Engineer: The target is a RelE/StbE family addiction module toxin from the Terrabacteria group: MNYQIKFIPEALNDMKRLDHSVQPQVVKGIQKVSQNPVSINQGGYGKPLGNKDGTNLAGLYKIKFRGIGIRVVYSVEEHDGVMNIIVVSVRADNQVYQEAAKRRTKHDL

The starting nanobody is: QLQLVESGGGLVQAGGSMRLSCAASRNIEDFVMGWHRQAPGKQRELVAKIFLSYIDYADSVKGRFTISRDNTKNTVYLQMNSLKVEDTAVYYCAAYDFPRDITYWGQGTQVTVSS

A model of the two together, with the target as the first chain:
Amino acid sequence: MNYQIKFIPEALNDMKRLDHSVQPQVVKGIQKVSQNPVSINQGGYGKPLGNKDGTNLAGLYKIKFRGIGIRVVYSVEEHDGVMNIIVVSVRADNQVYQEAAKRRTKHDL
Amino acid sequence: QLQLVESGGGLVQAGGSMRLSCAASRNIEDFVMGWHRQAPGKQRELVAKIFLSYIDYADSVKGRFTISRDNTKNTVYLQMNSLKVEDTAVYYCAAYDFPRDITYWGQGTQVTVSS
């Protein structure tokens, strides 16, 4: 079952800042995960983020693009079949996850 | 609001080529732009889509059709080569707005491929 992919405005801007050579791979990876984005513990593709160093990331998931160093953070609305893309970043440090938590709160996700 | 107007359809012989255009009423850079088609008695199907630098095609048209866009003219194109009778359909331009979860549709243009 394919979930509907939604980008919050900030995540769409993140996509636009990516090098044009990597944008297709990131879109393709998001589309693959959208086929079943729920937790791996529920049989999906979703790799849950846990609480890390005081940052609450419960309910968020990540996609790692190892060959190009890109991370995508998303949430899932199971009832409505929606996969919300919250952050797309070339970084994998705490700043990315702090930004994801901030954006989630701003958009009530 | 976004308005989409297709043009360029018509009658063409099998093996021929045709180019469809979709003029948008405003900038289309942030949309997933696409072409869909609906043959008589069939459901509408995706033909091609473009988002940023990402492009995808239905298997039935790969190698024969090319989607492109010109953001300065707010226009999306579908170049159709090596046309087959099975390509006969009404072709629709579509624009999907991720943040609002809204799809805008054009009115369609008829493409008829004769043997």
């Amino acid at each position: 079952m394919n979930y509907q992919i939604k980008f919050i405005p900030e995540a769409l801007n993140d996509m636009k800042r990516l090098d044009h050579s990597v944008q297709p791979q990131v879109v393709k990876g998001i589309q693959k995960v959208s086929q079943n984005p729920v937790s791996i513990n529920q049989g999906g593709y979703g790799k849950p983020l846990g609480n890390k160093d005081g940052t609450n990331l419960a309910g968020l998931y990540k996609i790692k693009f190892r060959g190009i160093g890109i991370r995508v953070v998303y949430s899932v609305e199971e009832h409505d079949g929606v996969m919300n893309i919250i952050v797309v970043s070339v970084r994998a440090d705490n700043q990315v996850y702090q930004e994801a938590a901030k954006r989630r709160t701003k958009h009530d996700l | 609001q976004l308005q989409l107007v297709e043009s360029g359809g018509g009658l063409v012989q099998a093996g021929g080529s045709m180019r469809l255009s979709c003029a948008a009423s405003r900038n289309i850079e942030d949309f997933v732009m696409g072409w869909h088609r609906q043959a008589p008695g069939k459901q509408r199907e995706l033909v091609a889509k473009i988002f940023l630098s990402y492009i995808d095609y239905a298997d039935s048209v790969k190698g024969r059709f090319t989607i492109s866009r010109d953001n300065t003219k707010n226009t999306v194109y579908l170049q159709m080569n090596s046309l087959k009778v099975e390509d006969t359909a009404v072709y629709y331009c579509a624009a999907y707005d991720f943040p609002r979860d809204i799809t805008y549709w054009g009115q369609g243009t008829q493409v008829t491929v004769s043997s």

Where do they meet?

Analyst: All structures and outcomes here are computed, not measured. Numbering is sequential along each chain, not by an antibody scheme. The binder's CDR2 lies mainly against target helices spanning L12 to Q31, with binder F51 on target F7, L12 and V27. CDR3 follows the target strand from Q4 to F7, and CDR1 reaches target L12 and K16.

Engineer: What does K49→H + Y54→P do in the binder?

Analyst: Predicted binding is greatly reduced. Y54 lies across target P24, V27, K28 and Q31, hydrogen-bonding to Q31, which K49 only grazes. The mutant has no reliable placement, and neither swap can be blamed alone.

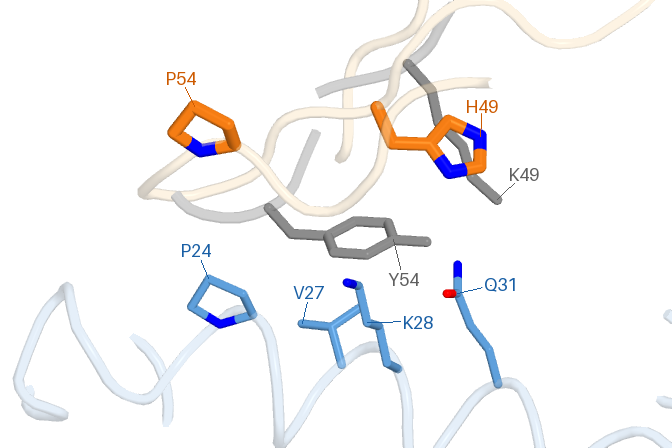
K49→H + Y54→P, with old side chains gray, new ones orange, and target P24, V27, K28 and Q31 blue. These views use one predicted model apiece and draw its polar contacts as dashes; the text goes by what most predictions agree on, which may be fewer bonds.

Engineer: And D30→Y?

Analyst: It ranks far worse. D30 touches target L12 and forms a salt bridge with K16, while the mutant finds no convincing fit. Lost charge or added bulk could be responsible.

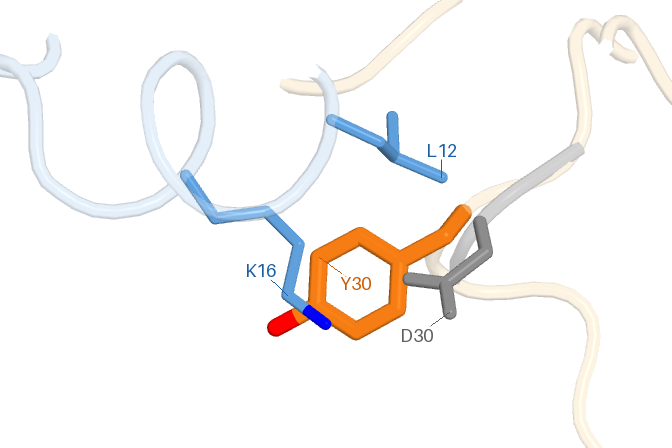
D30→Y, overlaid on the earlier pose, with target L12 and K16.

Engineer: What about L52→T?

Analyst: Computed binding goes down sharply. Leucine rests against target M15 and Q23; with threonine, the complex is uncertain. A shorter, more polar side chain probably covers that patch poorly.

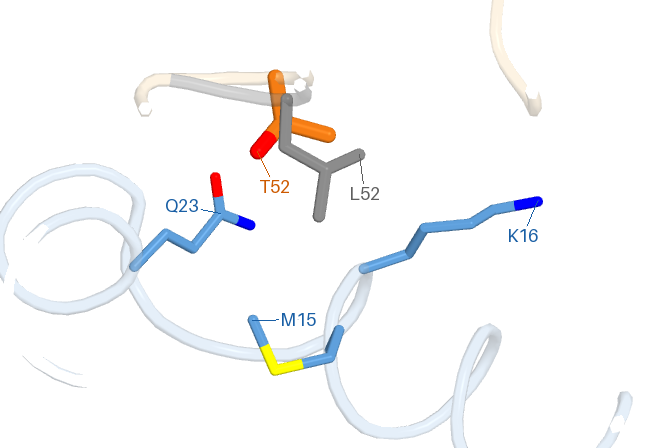
L52→T, overlaid on the earlier pose, with target M15, K16 and Q23.

Engineer: And P99→L?

Analyst: Predicted binding is improved. Proline only brushes target K6 and F7, whereas leucine settles against target P9 and L12, plausibly burying more nonpolar surface. This becomes the running best.

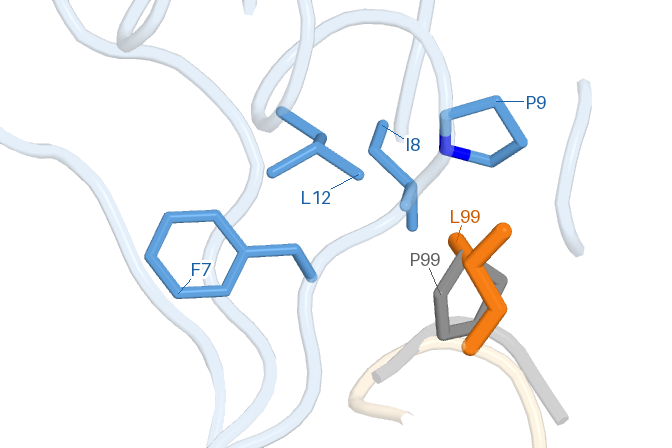
P99→L beside target F7, I8, P9 and L12.

Engineer: How does Y54→I fare on that background?

Analyst: It ranks far worse. Tyrosine's contacts along the target helix give way to no dependable arrangement. Isoleucine is hydrophobic too, but its branching near the backbone may fit badly here.

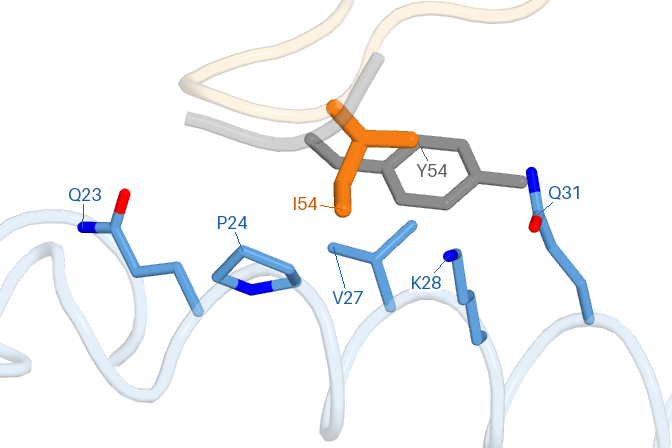
Y54→I beside target P24, V27, K28 and Q31.

Engineer: What about L52→V + F98→S?

Analyst: The pair is computed to be strongly unfavorable. It shrinks the side chains covering target M15 and Q23 and target I5 and F7, respectively, and leaves the binder's position unresolved. Either swap could be the cause.

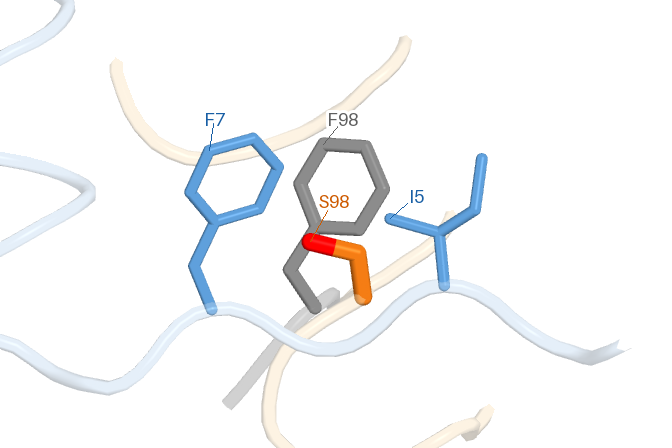
F98→S, overlaid on the earlier pose, with target I5 and F7.

Engineer: And L52→D?

Analyst: Predicted binding is greatly reduced, with no trustworthy complex. As with threonine, the likely problem is a short polar group, now charged, where leucine covers target M15.

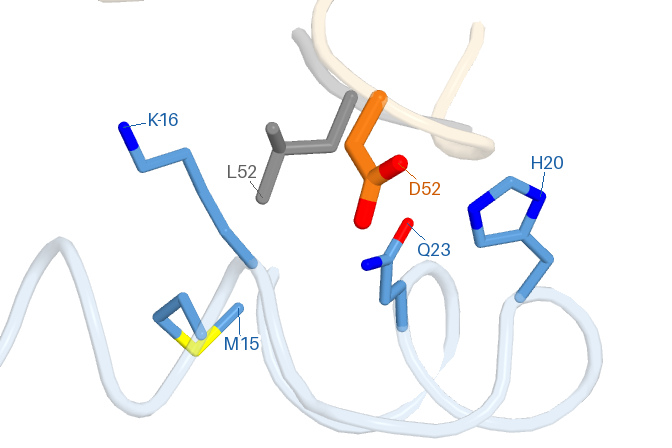
L52→D, overlaid on the earlier pose, with target M15, K16, H20 and Q23.

Engineer: What does Y96→R + F98→P do?

Analyst: Computed binding goes up sharply, and both swaps join the running best. F98 lies on target I5 and F7; proline instead touches F7 and L12 and makes a backbone-to-backbone hydrogen bond with F7. Arginine keeps tyrosine's bond to the target I5 backbone but loses Q4.

Elsewhere, binder K49 gains a hydrogen bond to target Q31, binder L99 reaches target F7, and binder D30 replaces E29 in packing against target K16. Closer pairing with the strand may explain the gain, though neither swap is isolated.

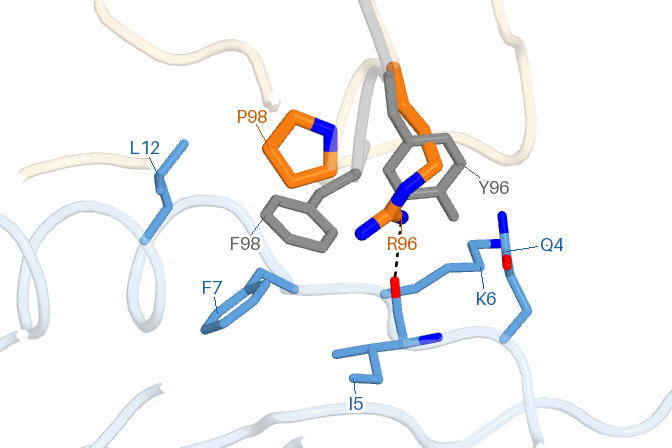
Y96→R + F98→P beside target Q4, I5, K6, F7 and L12.

Engineer: And P98→A + D101→N?

Analyst: This mutant ranks worse. Alanine retains the backbone bond but no longer packs against target F7 and L12, and binder D30 loses its packing on target K16. Asparagine touches target Q4 as aspartate does, so losing proline's ring is a plausible but unproven cause.

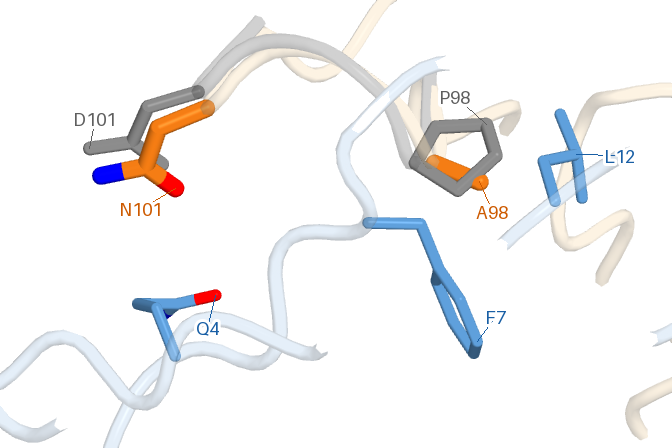
P98→A + D101→N beside target Q4, F7 and L12.

Engineer: What about Y54→K?

Analyst: Computed binding goes far down. No clear placement emerges once flexible, charged lysine replaces the ring on target P24 and V27. Nearby target K28 may also repel it.

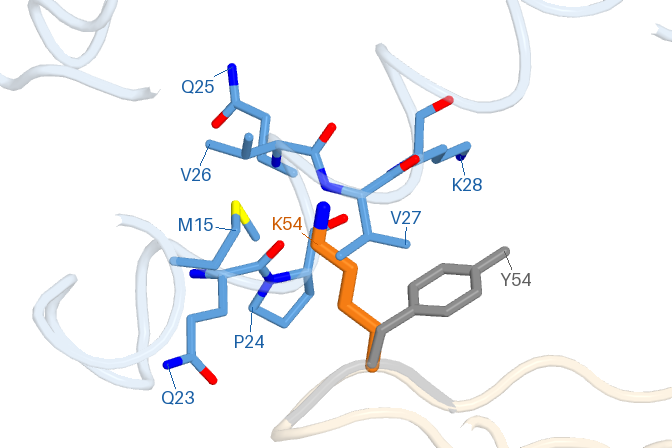
Y54→K, overlaid on the earlier pose, with target M15 and Q23 through K28.

Engineer: And Y54→V + D101→P?

Analyst: Predicted binding is reduced. Valine contacts target Q23, P24 and V27, giving up K28 and Q31. Binder K49 loses its bond to target Q31, and binder S53 its packing on target Q23 and P24. Position 101 still touches target Q4, so the contact losses center on CDR2.

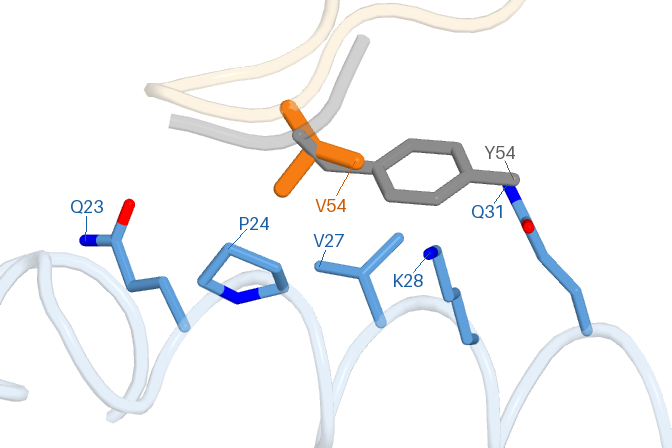
Y54→V beside target Q23, P24, V27, K28 and Q31.

Engineer: How does R96→W + R100→S fare?

Analyst: It ranks far worse. Tryptophan leans on target I5 without arginine's hydrogen bond to that backbone, and serine gives up a marginal contact with target K6. Binder K49 again lets go of target Q31. The missing hydrogen bonds may be what matters.

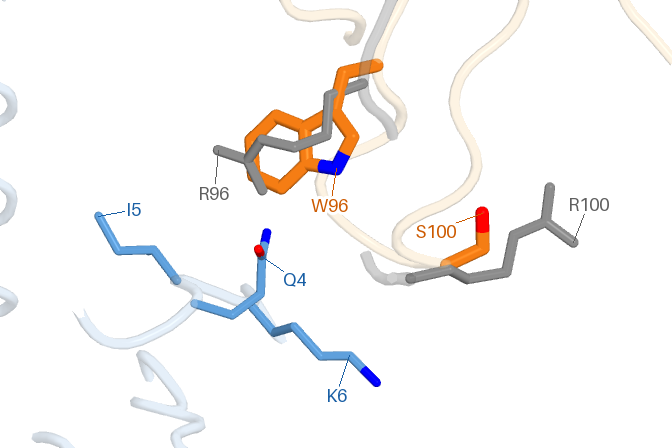
R96→W + R100→S beside target Q4, I5 and K6.

Engineer: And E29→D + Y54→V?

Analyst: That is computed to be strongly unfavorable. CDR2 loses the same contacts as in the other valine mutant, while neither residue at 29 steadily touches the target. The contacts don't explain why this drop is larger.

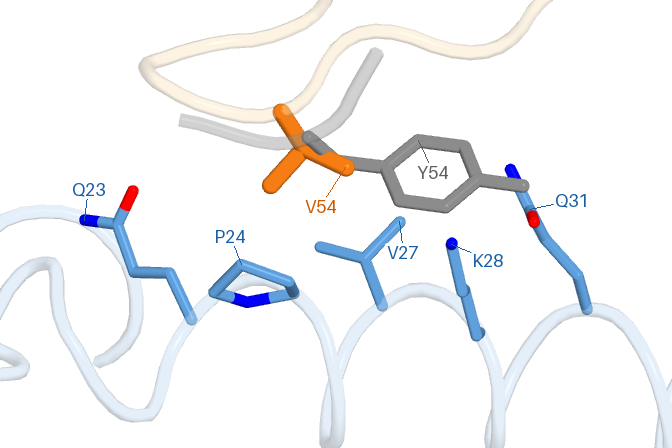
Y54→V with target Q23, P24, V27, K28 and Q31.

Engineer: What about R96→Y + D101→V?

Analyst: It ranks better and becomes the running best. The restored tyrosine keeps the bond to the target I5 backbone. Valine touches target Q4 and K6, where aspartate meets only Q4. It may suit their hydrocarbon stems, but the swaps share the credit.

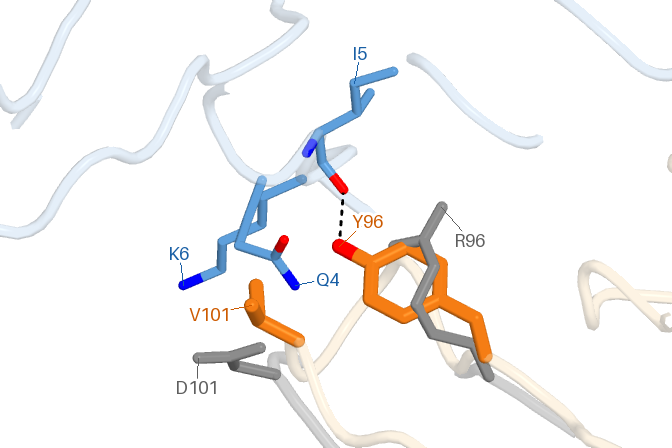
R96→Y + D101→V beside target Q4, I5 and K6.

Engineer: And Y54→A + L99→V?

Analyst: Predicted binding is essentially unchanged, and neither swap is kept. Alanine holds target P24 and V27 but loses K28 and Q31; valine holds target P9 but loses F7 and L12. Binder Y96 gains contact with target Q4, which hardly explains the tolerance. On this background, tyrosine at 54 appears dispensable.

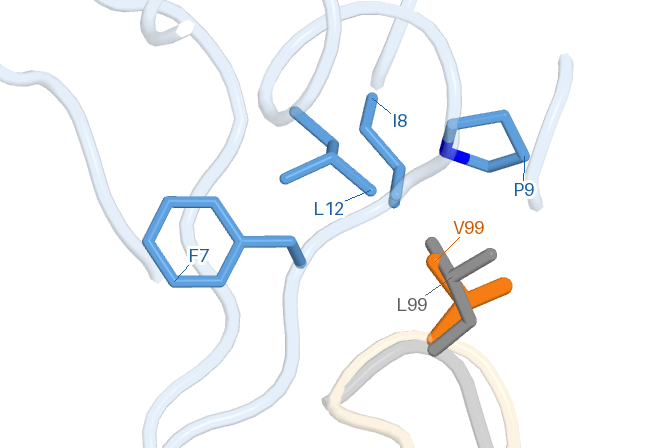
L99→V beside target F7, I8, P9 and L12.

Engineer: What does D30→S do?

Analyst: It ranks about the same, so D30 stays. A hydrogen bond to target K16 replaces the salt bridge and the packing on L12 and K16. This suggests that tyrosine's problem here is bulk more than lost charge.

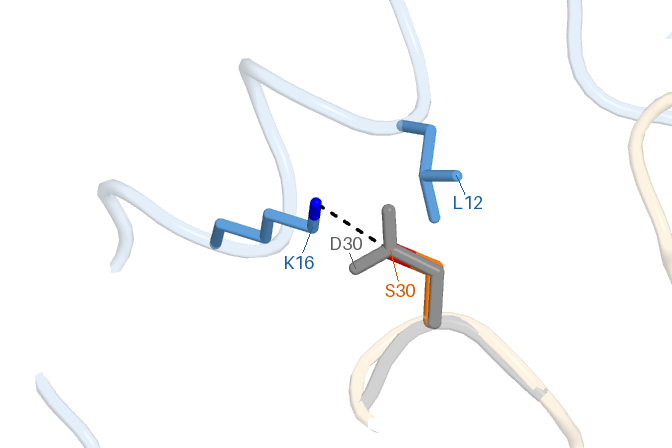
D30→S beside target L12 and K16.

Engineer: And S53→I?

Analyst: Computed binding holds roughly level, and S53 stays. Isoleucine drops serine's side-chain hydrogen bonds to target H20 and Q23, yet still touches H20 and P24 and bonds to Q23 through its own backbone. That may be enough.

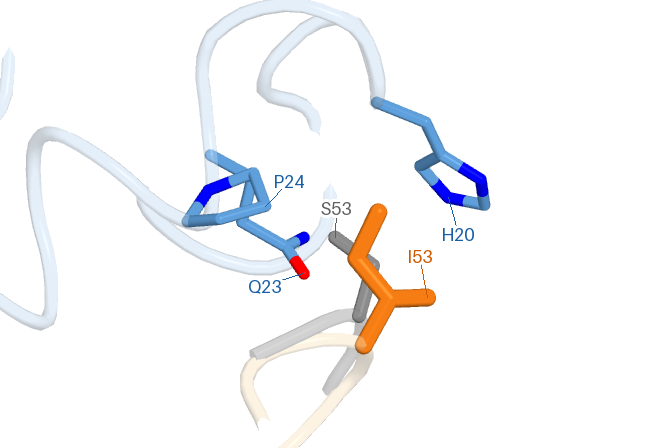
S53→I beside target H20, Q23 and P24.

Engineer: Which design is best overall?

Analyst: The one carrying F98→P + P99→L + D101→V, which ranks far better than the start and has a confidently predicted interface: QLQLVESGGGLVQAGGSMRLSCAASRNIEDFVMGWHRQAPGKQRELVAKIFLSYIDYADSVKGRFTISRDNTKNTVYLQMNSLKVEDTAVYYCAAYDPLRVITYWGQGTQVTVSS

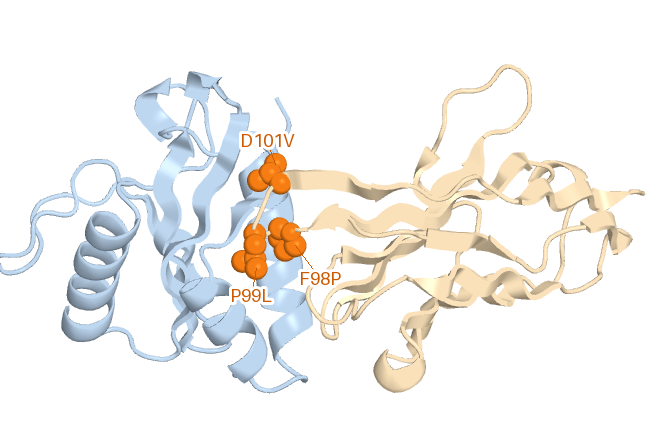
The final complex, with the target pale blue, the binder pale orange and side chains that differ from the start as orange spheres.

Engineer: What does this target want from a binder?

Analyst: In CDR3, the predictions favor hydrogen bonds to the target strand's backbone, from tyrosine or arginine at 96 to I5 and from P98 to F7. They also favor nonpolar cover nearby: L99 on target P9 and L12, and V101 on target Q4 and K6. Much of that evidence comes from paired swaps.

Against the helices, they favor leucine at 52 and a small polar partner at 30 for target K16. Binder F51 sits on a hydrophobic patch but is never varied, while 53 accepts serine or isoleucine. Tyrosine suits 54, although alanine is tolerated in one combination.

The predictions argue against short polar residues at 52, a bulky ring at 30, and isoleucine, lysine or probably valine at 54. Proline at 54 and tryptophan at 96 are also suspect, though each appears only alongside another swap.